Nanobody substitutions against a STAS/SEC14 domain-containing protein

The target is a STAS/SEC14 domain-containing protein from a Flavobacteriales bacterium.

Target sequence: MAHDHIDTPVATVEYGDELVVVRFKAGVTLTVSGIVALLTARKRSVDRGPLPVLVLFPDDEMDFDLSMITTDHYKDHPVEGHSKALAWVTRNAHNDRFARLYFTYFPSPVPSAVFLEEAEARVWLRQVCG

Starting nanobody sequence: QWQLVESGGGLVQAGGSLRLSCTASGFTISDYPVGWYRQTAGNEREWVAVIIDEILSSRADSVKGRFTISRDNAKNTVYLQMNSLKPEDTAVYYCTAVKPLGIGNWEFYWGQGTPVTVSS

Here is the predicted structure of the unmutated complex.
Amino acid sequence: MAHDHIDTPVATVEYGDELVVVRFKAGVTLTVSGIVALLTARKRSVDRGPLPVLVLFPDDEMDFDLSMITTDHYKDHPVEGHSKALAWVTRNAHNDRFARLYFTYFPSPVPSAVFLEEAEARVWLRQVCG
Amino acid sequence: QWQLVESGGGLVQAGGSLRLSCTASGFTISDYPVGWYRQTAGNEREWVAVIIDEILSSRADSVKGRFTISRDNAKNTVYLQMNSLKPEDTAVYYCTAVKPLGIGNWEFYWGQGTPVTVSS
């Protein structure tokens, strides 16, 4: 199977046969426009069918503007066509608080969970997706 | 009635420091997201910093390493400590608090702004 790579201002996306890995970039502030670019790029890949998604935060504390927690990113950019489930790997307390706060305000439209460490996230994705 | 009052702006030489204050009345400031924005003439407001709680806060790239956002819950006040000020930091600084009204619905409260001028 071919291996695709997408580079956006806030994250890279790598498509494997059975898993998509989204890596947020270190030193880059999360903004609504950055997330729109990421989700738009993901939308162009829907012909693969939905796959489990592993979302990796960098080791540093991610910066974000206030609009990041006041905007429902999935309302205008639905993920059900390309994402079967979302596992967020936050790596530190700051990123973990951000991810959990966002989902408190905007419940995920697909099965989603937040983990500090990647190994637990991968186990969960196998359990939820099969 | 929710009100926010900014103070602490003024004239300062490049390299200097100022501390801005945003004092809330009518609500407990620590219960809600609070942010600082700034605006120069003819431009849109630019995000500067946000504080959610003692763990979660963030600052724009242009002010990282120079500005710190914090709060004093006993005084119902959020602070923006601005160090190593540059002429490009000259702006009117606005405090905002965000009241959630339900899923996907928000009410934003703004102060009147406090002007900061940084001279070279």

Every structure here is computed, and every binding outcome is inferred from those models rather than measured.

1. Could Trp106Phe, in the binder's CDR3, weaken the predicted interaction? Result: Unlikely; it is expected to strengthen it, and this variant becomes the incumbent, the best design so far. Tryptophan rests against target Thr70, Tyr105 and Phe106 and hydrogen-bonds to the Thr70 backbone. Phenylalanine gives up that bond but keeps the same packing partners, which suggests that the fit of a smaller, nonpolar ring matters more here.

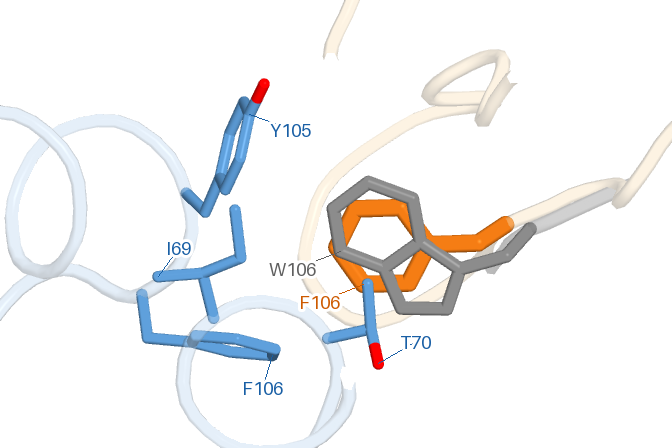
Trp106Phe, with the old side chain gray, the new one orange, and target Ile69, Thr70, Tyr105 and Phe106 blue. Throughout, dashed lines are the polar contacts of just the one model drawn; the text counts only contacts that most of the models share.

2. Is Ile55Asn, in CDR2, tolerated without loss of predicted affinity? Result: No, modelled affinity falls, and the incumbent stays. Isoleucine lies against target Ala93 while its backbone hydrogen-bonds to target His94. Asparagine only grazes His94. A polar amide is probably a poor replacement for hydrocarbon beside the methyl group of an alanine.

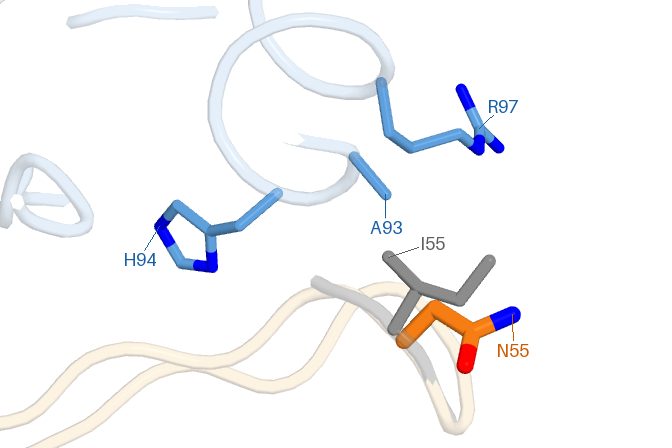
Ile55Asn beside target Ala93, His94 and Arg97.

3. Would you expect Val98Thr, in CDR3, to favor binding? Result: No, it is predicted to be unfavorable, so valine stays. Valine packs against target Leu66 and Thr70, whereas threonine makes only marginal contact with them. The two side chains have similar shapes, so the likely cost is placing a hydroxyl where the target's leucine is better served by a methyl group.

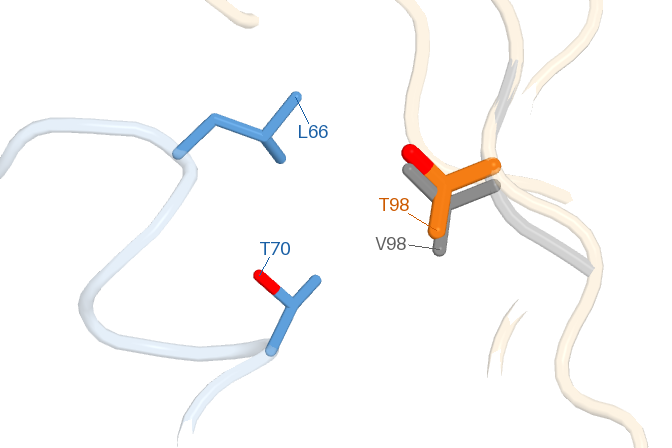
Val98Thr with target Leu66 and Thr70.

4. Is the Pro100Arg variant, altered in CDR3, predicted to be a poorer binder than the incumbent? Result: No, it is modelled as about equivalent, and it is not carried forward. Proline leans on target Tyr105. Arginine does too, and adds a hydrogen bond to that residue's backbone. The cost of ordering a long, flexible side chain may cancel the benefit.

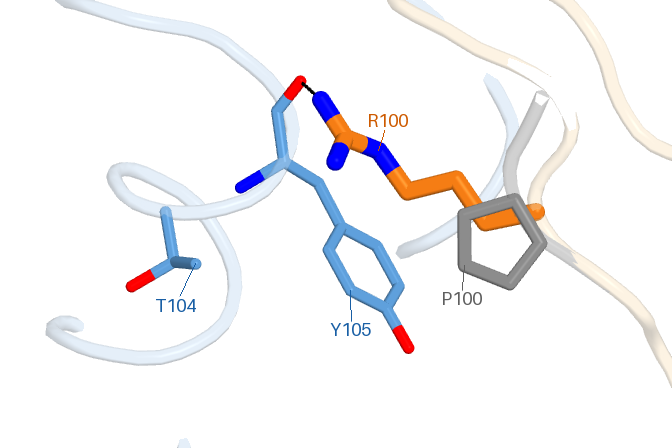
Pro100Arg near target Thr104 and Tyr105.

5. Does Ile55Tyr damage modelled binding? Result: It does; predicted binding suffers, and the incumbent stands. Tyrosine settles against target Arg97, but this CDR2 position loses its packing with target Ala93 and its backbone hydrogen bond to target His94. The ring's new contact farther along the helix apparently does not repay those losses.

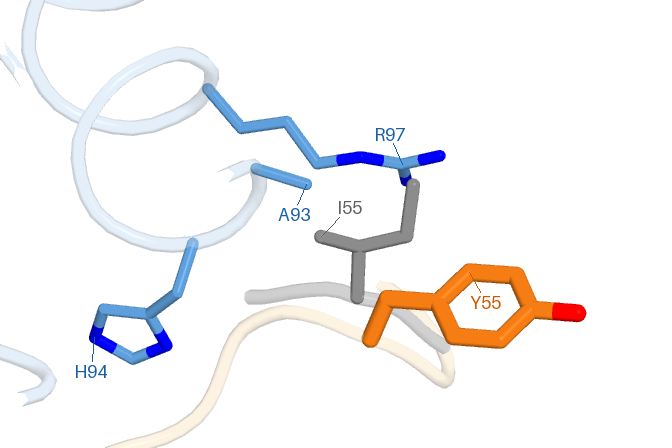
Ile55Tyr with target Ala93, His94 and Arg97.

6. What is the predicted outcome of Pro33Leu, in CDR1? Result: No meaningful shift, so proline is kept. Proline touches target Ile69, while leucine reaches target Leu66 and Tyr105 instead. Binder Ile52 picks up target Phe64 and Ile69, and binder Val98 loses Leu66. Hydrophobic contact seems to be redistributed with little net gain.

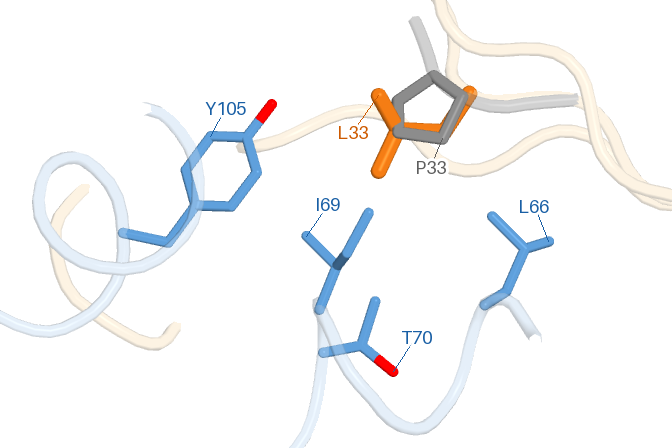
Pro33Leu among target Leu66, Ile69, Thr70 and Tyr105.

7. Could Ser58Val, in CDR2, weaken the modelled interaction? Result: Yes, it is predicted to weaken it, and the incumbent is unchanged. Serine hydrogen-bonds to target Asp63 and to the backbone of target Phe64, packing against these residues as well. Valine keeps only the Phe64 packing, and binder Val50 loses its own contact with Phe64. This target loop appears to need a polar partner, and valine has no hydroxyl to offer.

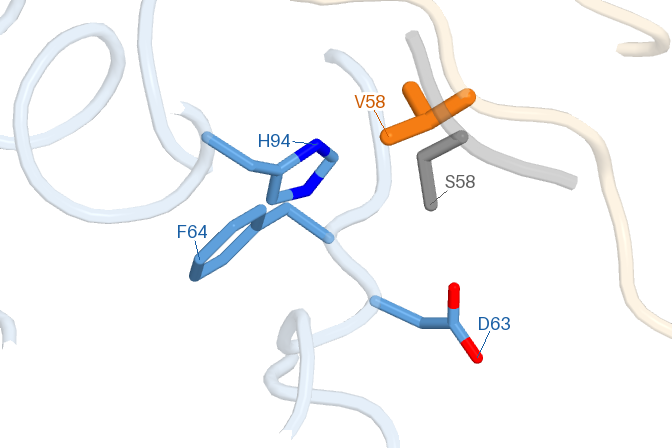
Ser58Val beside target Asp63, Phe64 and His94.

8. Is Val34Leu, in CDR1, tolerated without loss of predicted affinity? Result: Yes, and computed affinity even improves, so Leu34 joins the incumbent. Valine has no consistent target contact, and leucine merely brushes target Leu66. Elsewhere, binder Tyr37 gains hydrogen bonds to target Asp65 and the Leu66 backbone, and binder Trp47 gains packing with target Thr29, while binder Asp61 loses its hydrogen bond to Thr29. The benefit is probably indirect, with the larger side chain adjusting how the framework meets the target.

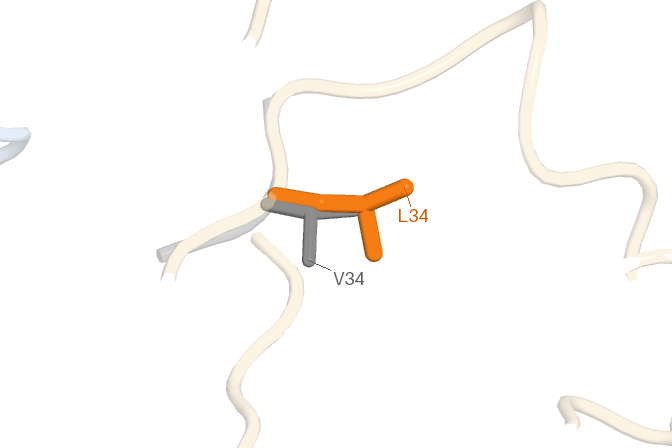
Val34Leu, with no target residue near enough to be drawn.

9. Would you expect Ser58Thr to favor binding? Result: Yes, the predicted gain is large, and Thr58 enters the incumbent. Threonine preserves serine's packing with target Phe64 and the hydrogen bond to its backbone, and packs against target Asp63 instead of hydrogen-bonding to it. Binder Arg59 now engages Asp63 through a backbone hydrogen bond and a salt bridge, and binder Asp61 no longer holds its negative charge close to Asp63. Since similarly branched valine fares worse than serine, the advantage plausibly comes from adding a methyl group while keeping the hydroxyl.

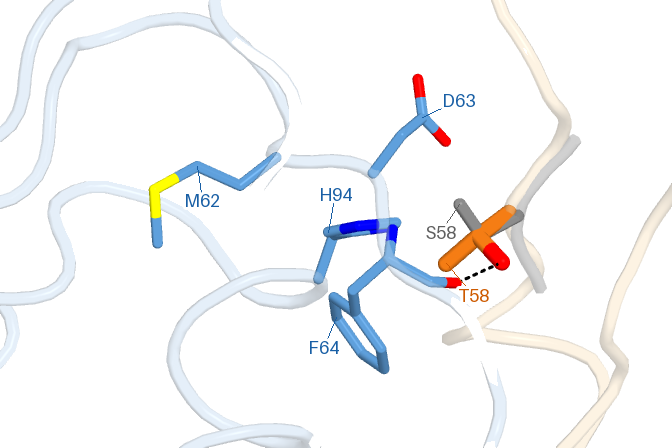
Ser58Thr with target Met62, Asp63, Phe64 and His94.

10. Is the Phe106Trp variant predicted to be a poorer binder than the incumbent? Result: Yes, far poorer in the model, so phenylalanine stays. Tryptophan regains its hydrogen bond to the target Thr70 backbone and keeps the same packing partners. However, binder Pro100 loses contact with target Tyr105, binder Ile103 leaves target Pro107, and the backbone hydrogen bond between binder Gly104 and Tyr105 disappears. The bulkier ring may unseat the neighboring stretch of CDR3.

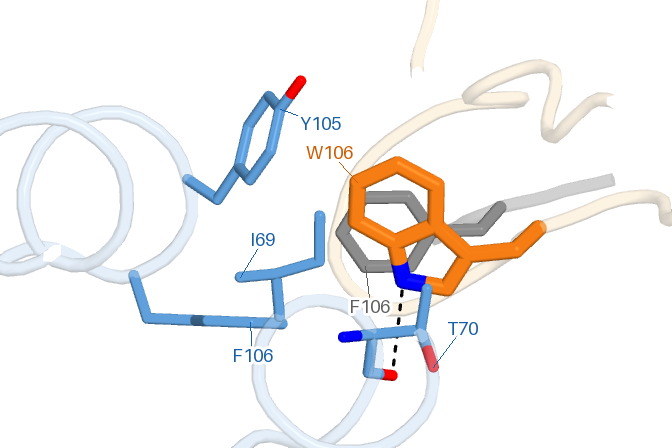
Binder Phe106Trp against target Ile69, Thr70, Tyr105 and Phe106.

11. Does Phe106Tyr damage modelled binding? Result: It does; predicted binding suffers badly, and the substitution is dropped. Like phenylalanine, tyrosine meets target Thr70, Tyr105 and Phe106, yet binder Pro100, Ile103 and Gly104 lose the same contacts as with tryptophan. Only a hydroxyl has been added, so the site seems to have little tolerance for extra length or polarity.

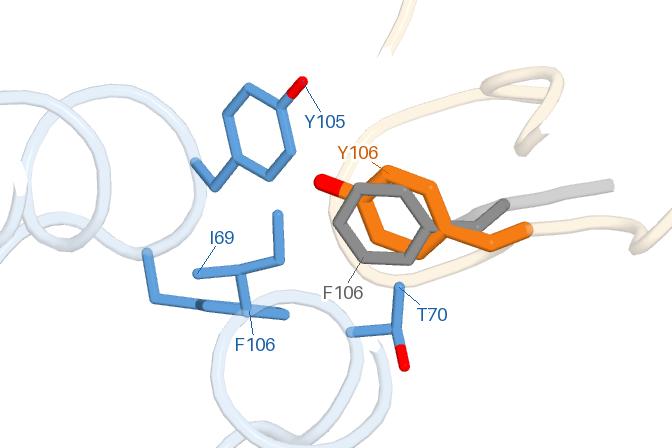
Binder Phe106Tyr beside target Ile69, Thr70, Tyr105 and Phe106.

12. What is the predicted outcome of Asp53Gln, in CDR2? Result: A large reduction in computed binding, so aspartate remains. Aspartate forms a salt bridge with target Arg97. Neutral glutamine still packs there but offers only a hydrogen bond. The salt bridge between binder Arg59 and target Asp63 also goes, and new packing of binder Ile55 against Arg97 does not compensate. A negative charge opposite this arginine appears important.

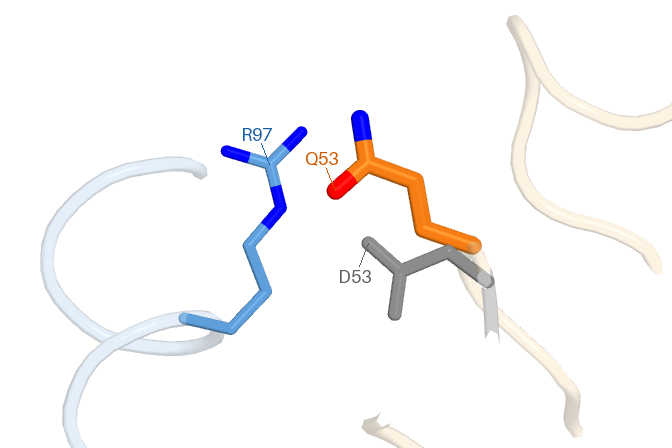
Asp53Gln facing target Arg97.

13. Could Val50His, in CDR2, weaken the modelled interaction? Result: Yes, it is expected to weaken it greatly, and the incumbent holds. Histidine keeps valine's contacts with target Asp65 and Leu66 and adds target Phe64, while binder Asp61 regains its hydrogen bond to target Thr29. But binder Tyr37 loses its hydrogen bonds to Asp65 and the Leu66 backbone, and binder Trp47 parts from target Asp63. The larger, polar ring probably crowds a close-fitting part of the interface.

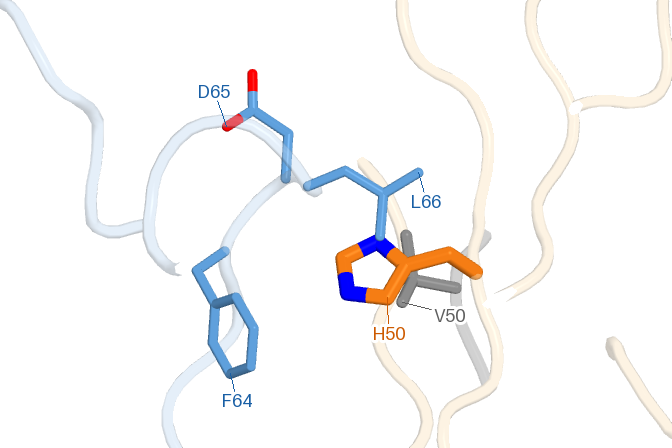
Val50His with target Phe64, Asp65 and Leu66.

14. Is Val50Met tolerated without loss of predicted affinity? Result: No, modelled affinity drops sharply, and valine is retained. Methionine keeps contact with target Leu66 but exchanges target Asp65 for Phe64. That exchange alone does not explain so large a loss. Because methionine is nonpolar, this trial and the histidine trial together suggest a problem of size or shape.

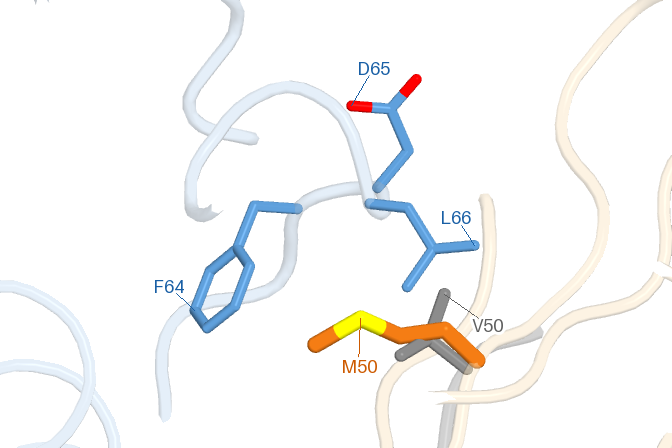
Val50Met beside target Phe64, Asp65 and Leu66.

15. Would you expect Phe106Leu to favor binding? Result: No, it is predicted to be unfavorable, though less so than tryptophan or tyrosine, and the incumbent stays. Leucine touches target Thr70, Tyr105 and Phe106 just as phenylalanine does, so the contacts leave the difference unexplained. A flat aromatic face may simply match the target's rings better than a smaller, branched chain.

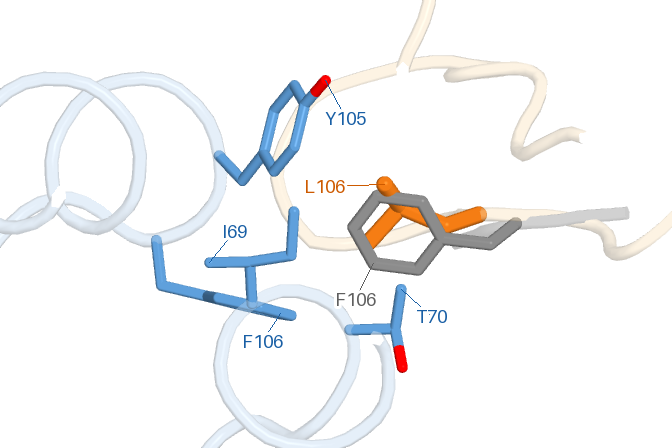
Binder Phe106Leu with target Ile69, Thr70, Tyr105 and Phe106.

16. Is the Arg59Asn variant, altered in CDR2, predicted to be a poorer binder than the incumbent? Result: Yes, it is modelled as poorer and is set aside. Arginine holds target Asp63 through a salt bridge and a backbone hydrogen bond, whereas asparagine scarcely reaches it. The short, neutral amide cannot pair charges with the aspartate, which likely accounts for the decline.

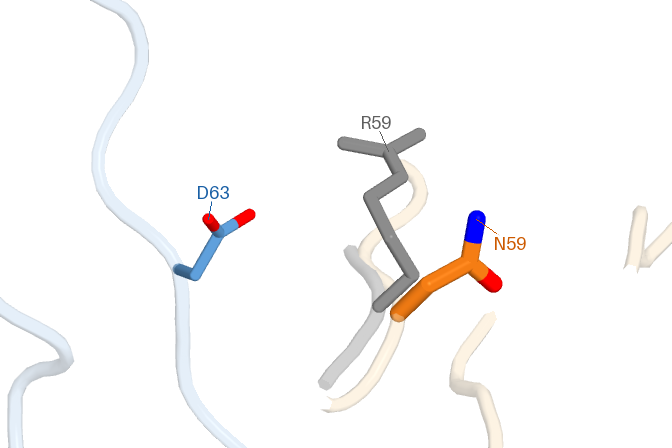
Arg59Asn opposite target Asp63.

17. Does Ile55Trp damage modelled binding? Result: It does; predicted binding declines, and isoleucine stays. Like tyrosine at this position, tryptophan lies against target Arg97 and gives up target Ala93. A larger hydrophobic surface seems to be of little use when it lands on a different part of the helix.

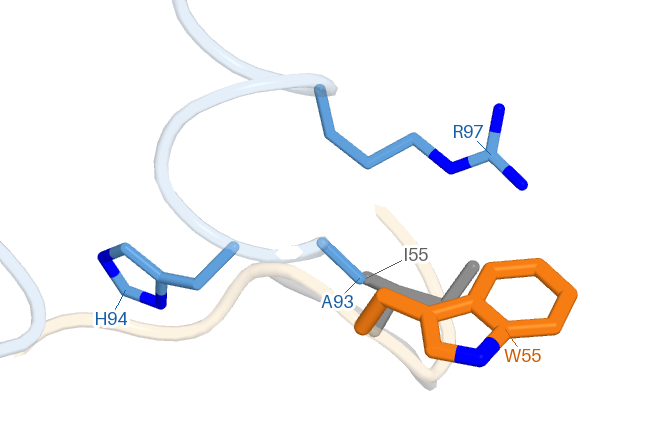
Ile55Trp near target Ala93, His94 and Arg97.

18. What is the predicted outcome of Ile55Gly? Result: A reduction in computed binding, leaving the incumbent in place. With no side chain, glycine loses target Ala93 and only skims target His94 and Arg97. Every replacement tried here, whether polar, aromatic or tiny, forfeits the Ala93 packing, making that the simplest shared explanation.

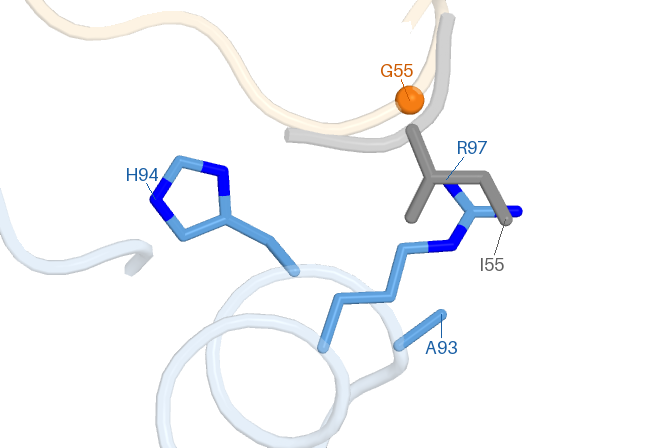
Ile55Gly alongside target Ala93, His94 and Arg97.

The best design overall is the incumbent from trial 9, Val34Leu + Ser58Thr + Trp106Phe. It is predicted to bind far better than the starting nanobody, and its interface is modelled with confidence.

Final sequence: QWQLVESGGGLVQAGGSLRLSCTASGFTISDYPLGWYRQTAGNEREWVAVIIDEILSTRADSVKGRFTISRDNAKNTVYLQMNSLKPEDTAVYYCTAVKPLGIGNFEFYWGQGTPVTVSS

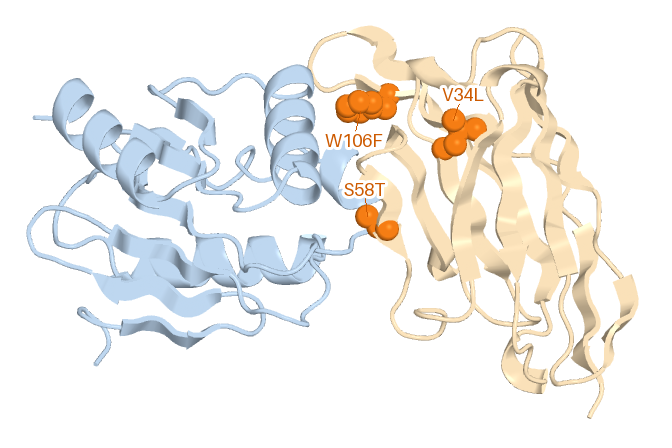
The whole final complex, with the target pale blue, the binder pale orange, and the side chains of Val34Leu + Ser58Thr + Trp106Phe as orange spheres.

What, then, does this target want from a binder? Around target Asp63, Phe64 and Asp65, the predictions favor well-placed polar partners. Binder Thr58 offers a hydroxyl to the Phe64 backbone, binder Arg59 and Lys64 set positive charges against Asp63, and binder Tyr37 hydrogen-bonds to Asp65, with framework Trp47 packed along the same loop. Leucine at binder position 34 appears to support this arrangement indirectly.

Along the target helix that includes Ala93 and Leu101, the models favor a negative charge at binder position 53, opposite target Arg97, and isoleucine at position 55, against Ala93. Binder Ile52 and Leu56 add hydrophobic packing there, although no trial varies them.

For the largely nonpolar surface around target Leu66, Thr70, Tyr105 and Phe106, the predictions favor compact valines at binder positions 50 and 98 and phenylalanine at 106. With that ring in place, binder Pro100, Ile103 and Gly104 can lie against target Tyr105 and Pro107. Binder positions 33 and 100 each accept the one alternative tried, without predicted gain.

The predictions argue against larger side chains at binder position 50, a hydroxyl at 98, loss of the hydroxyl at 58, neutral amides at 53 or 59, and replacements at 55 that abandon target Ala93. At binder position 106 they disfavor leucine and, more strongly, larger rings with polar groups. An added hydrogen bond or contact is no guarantee of better predicted binding, so each substitution is best judged together with what its neighbors gain or lose.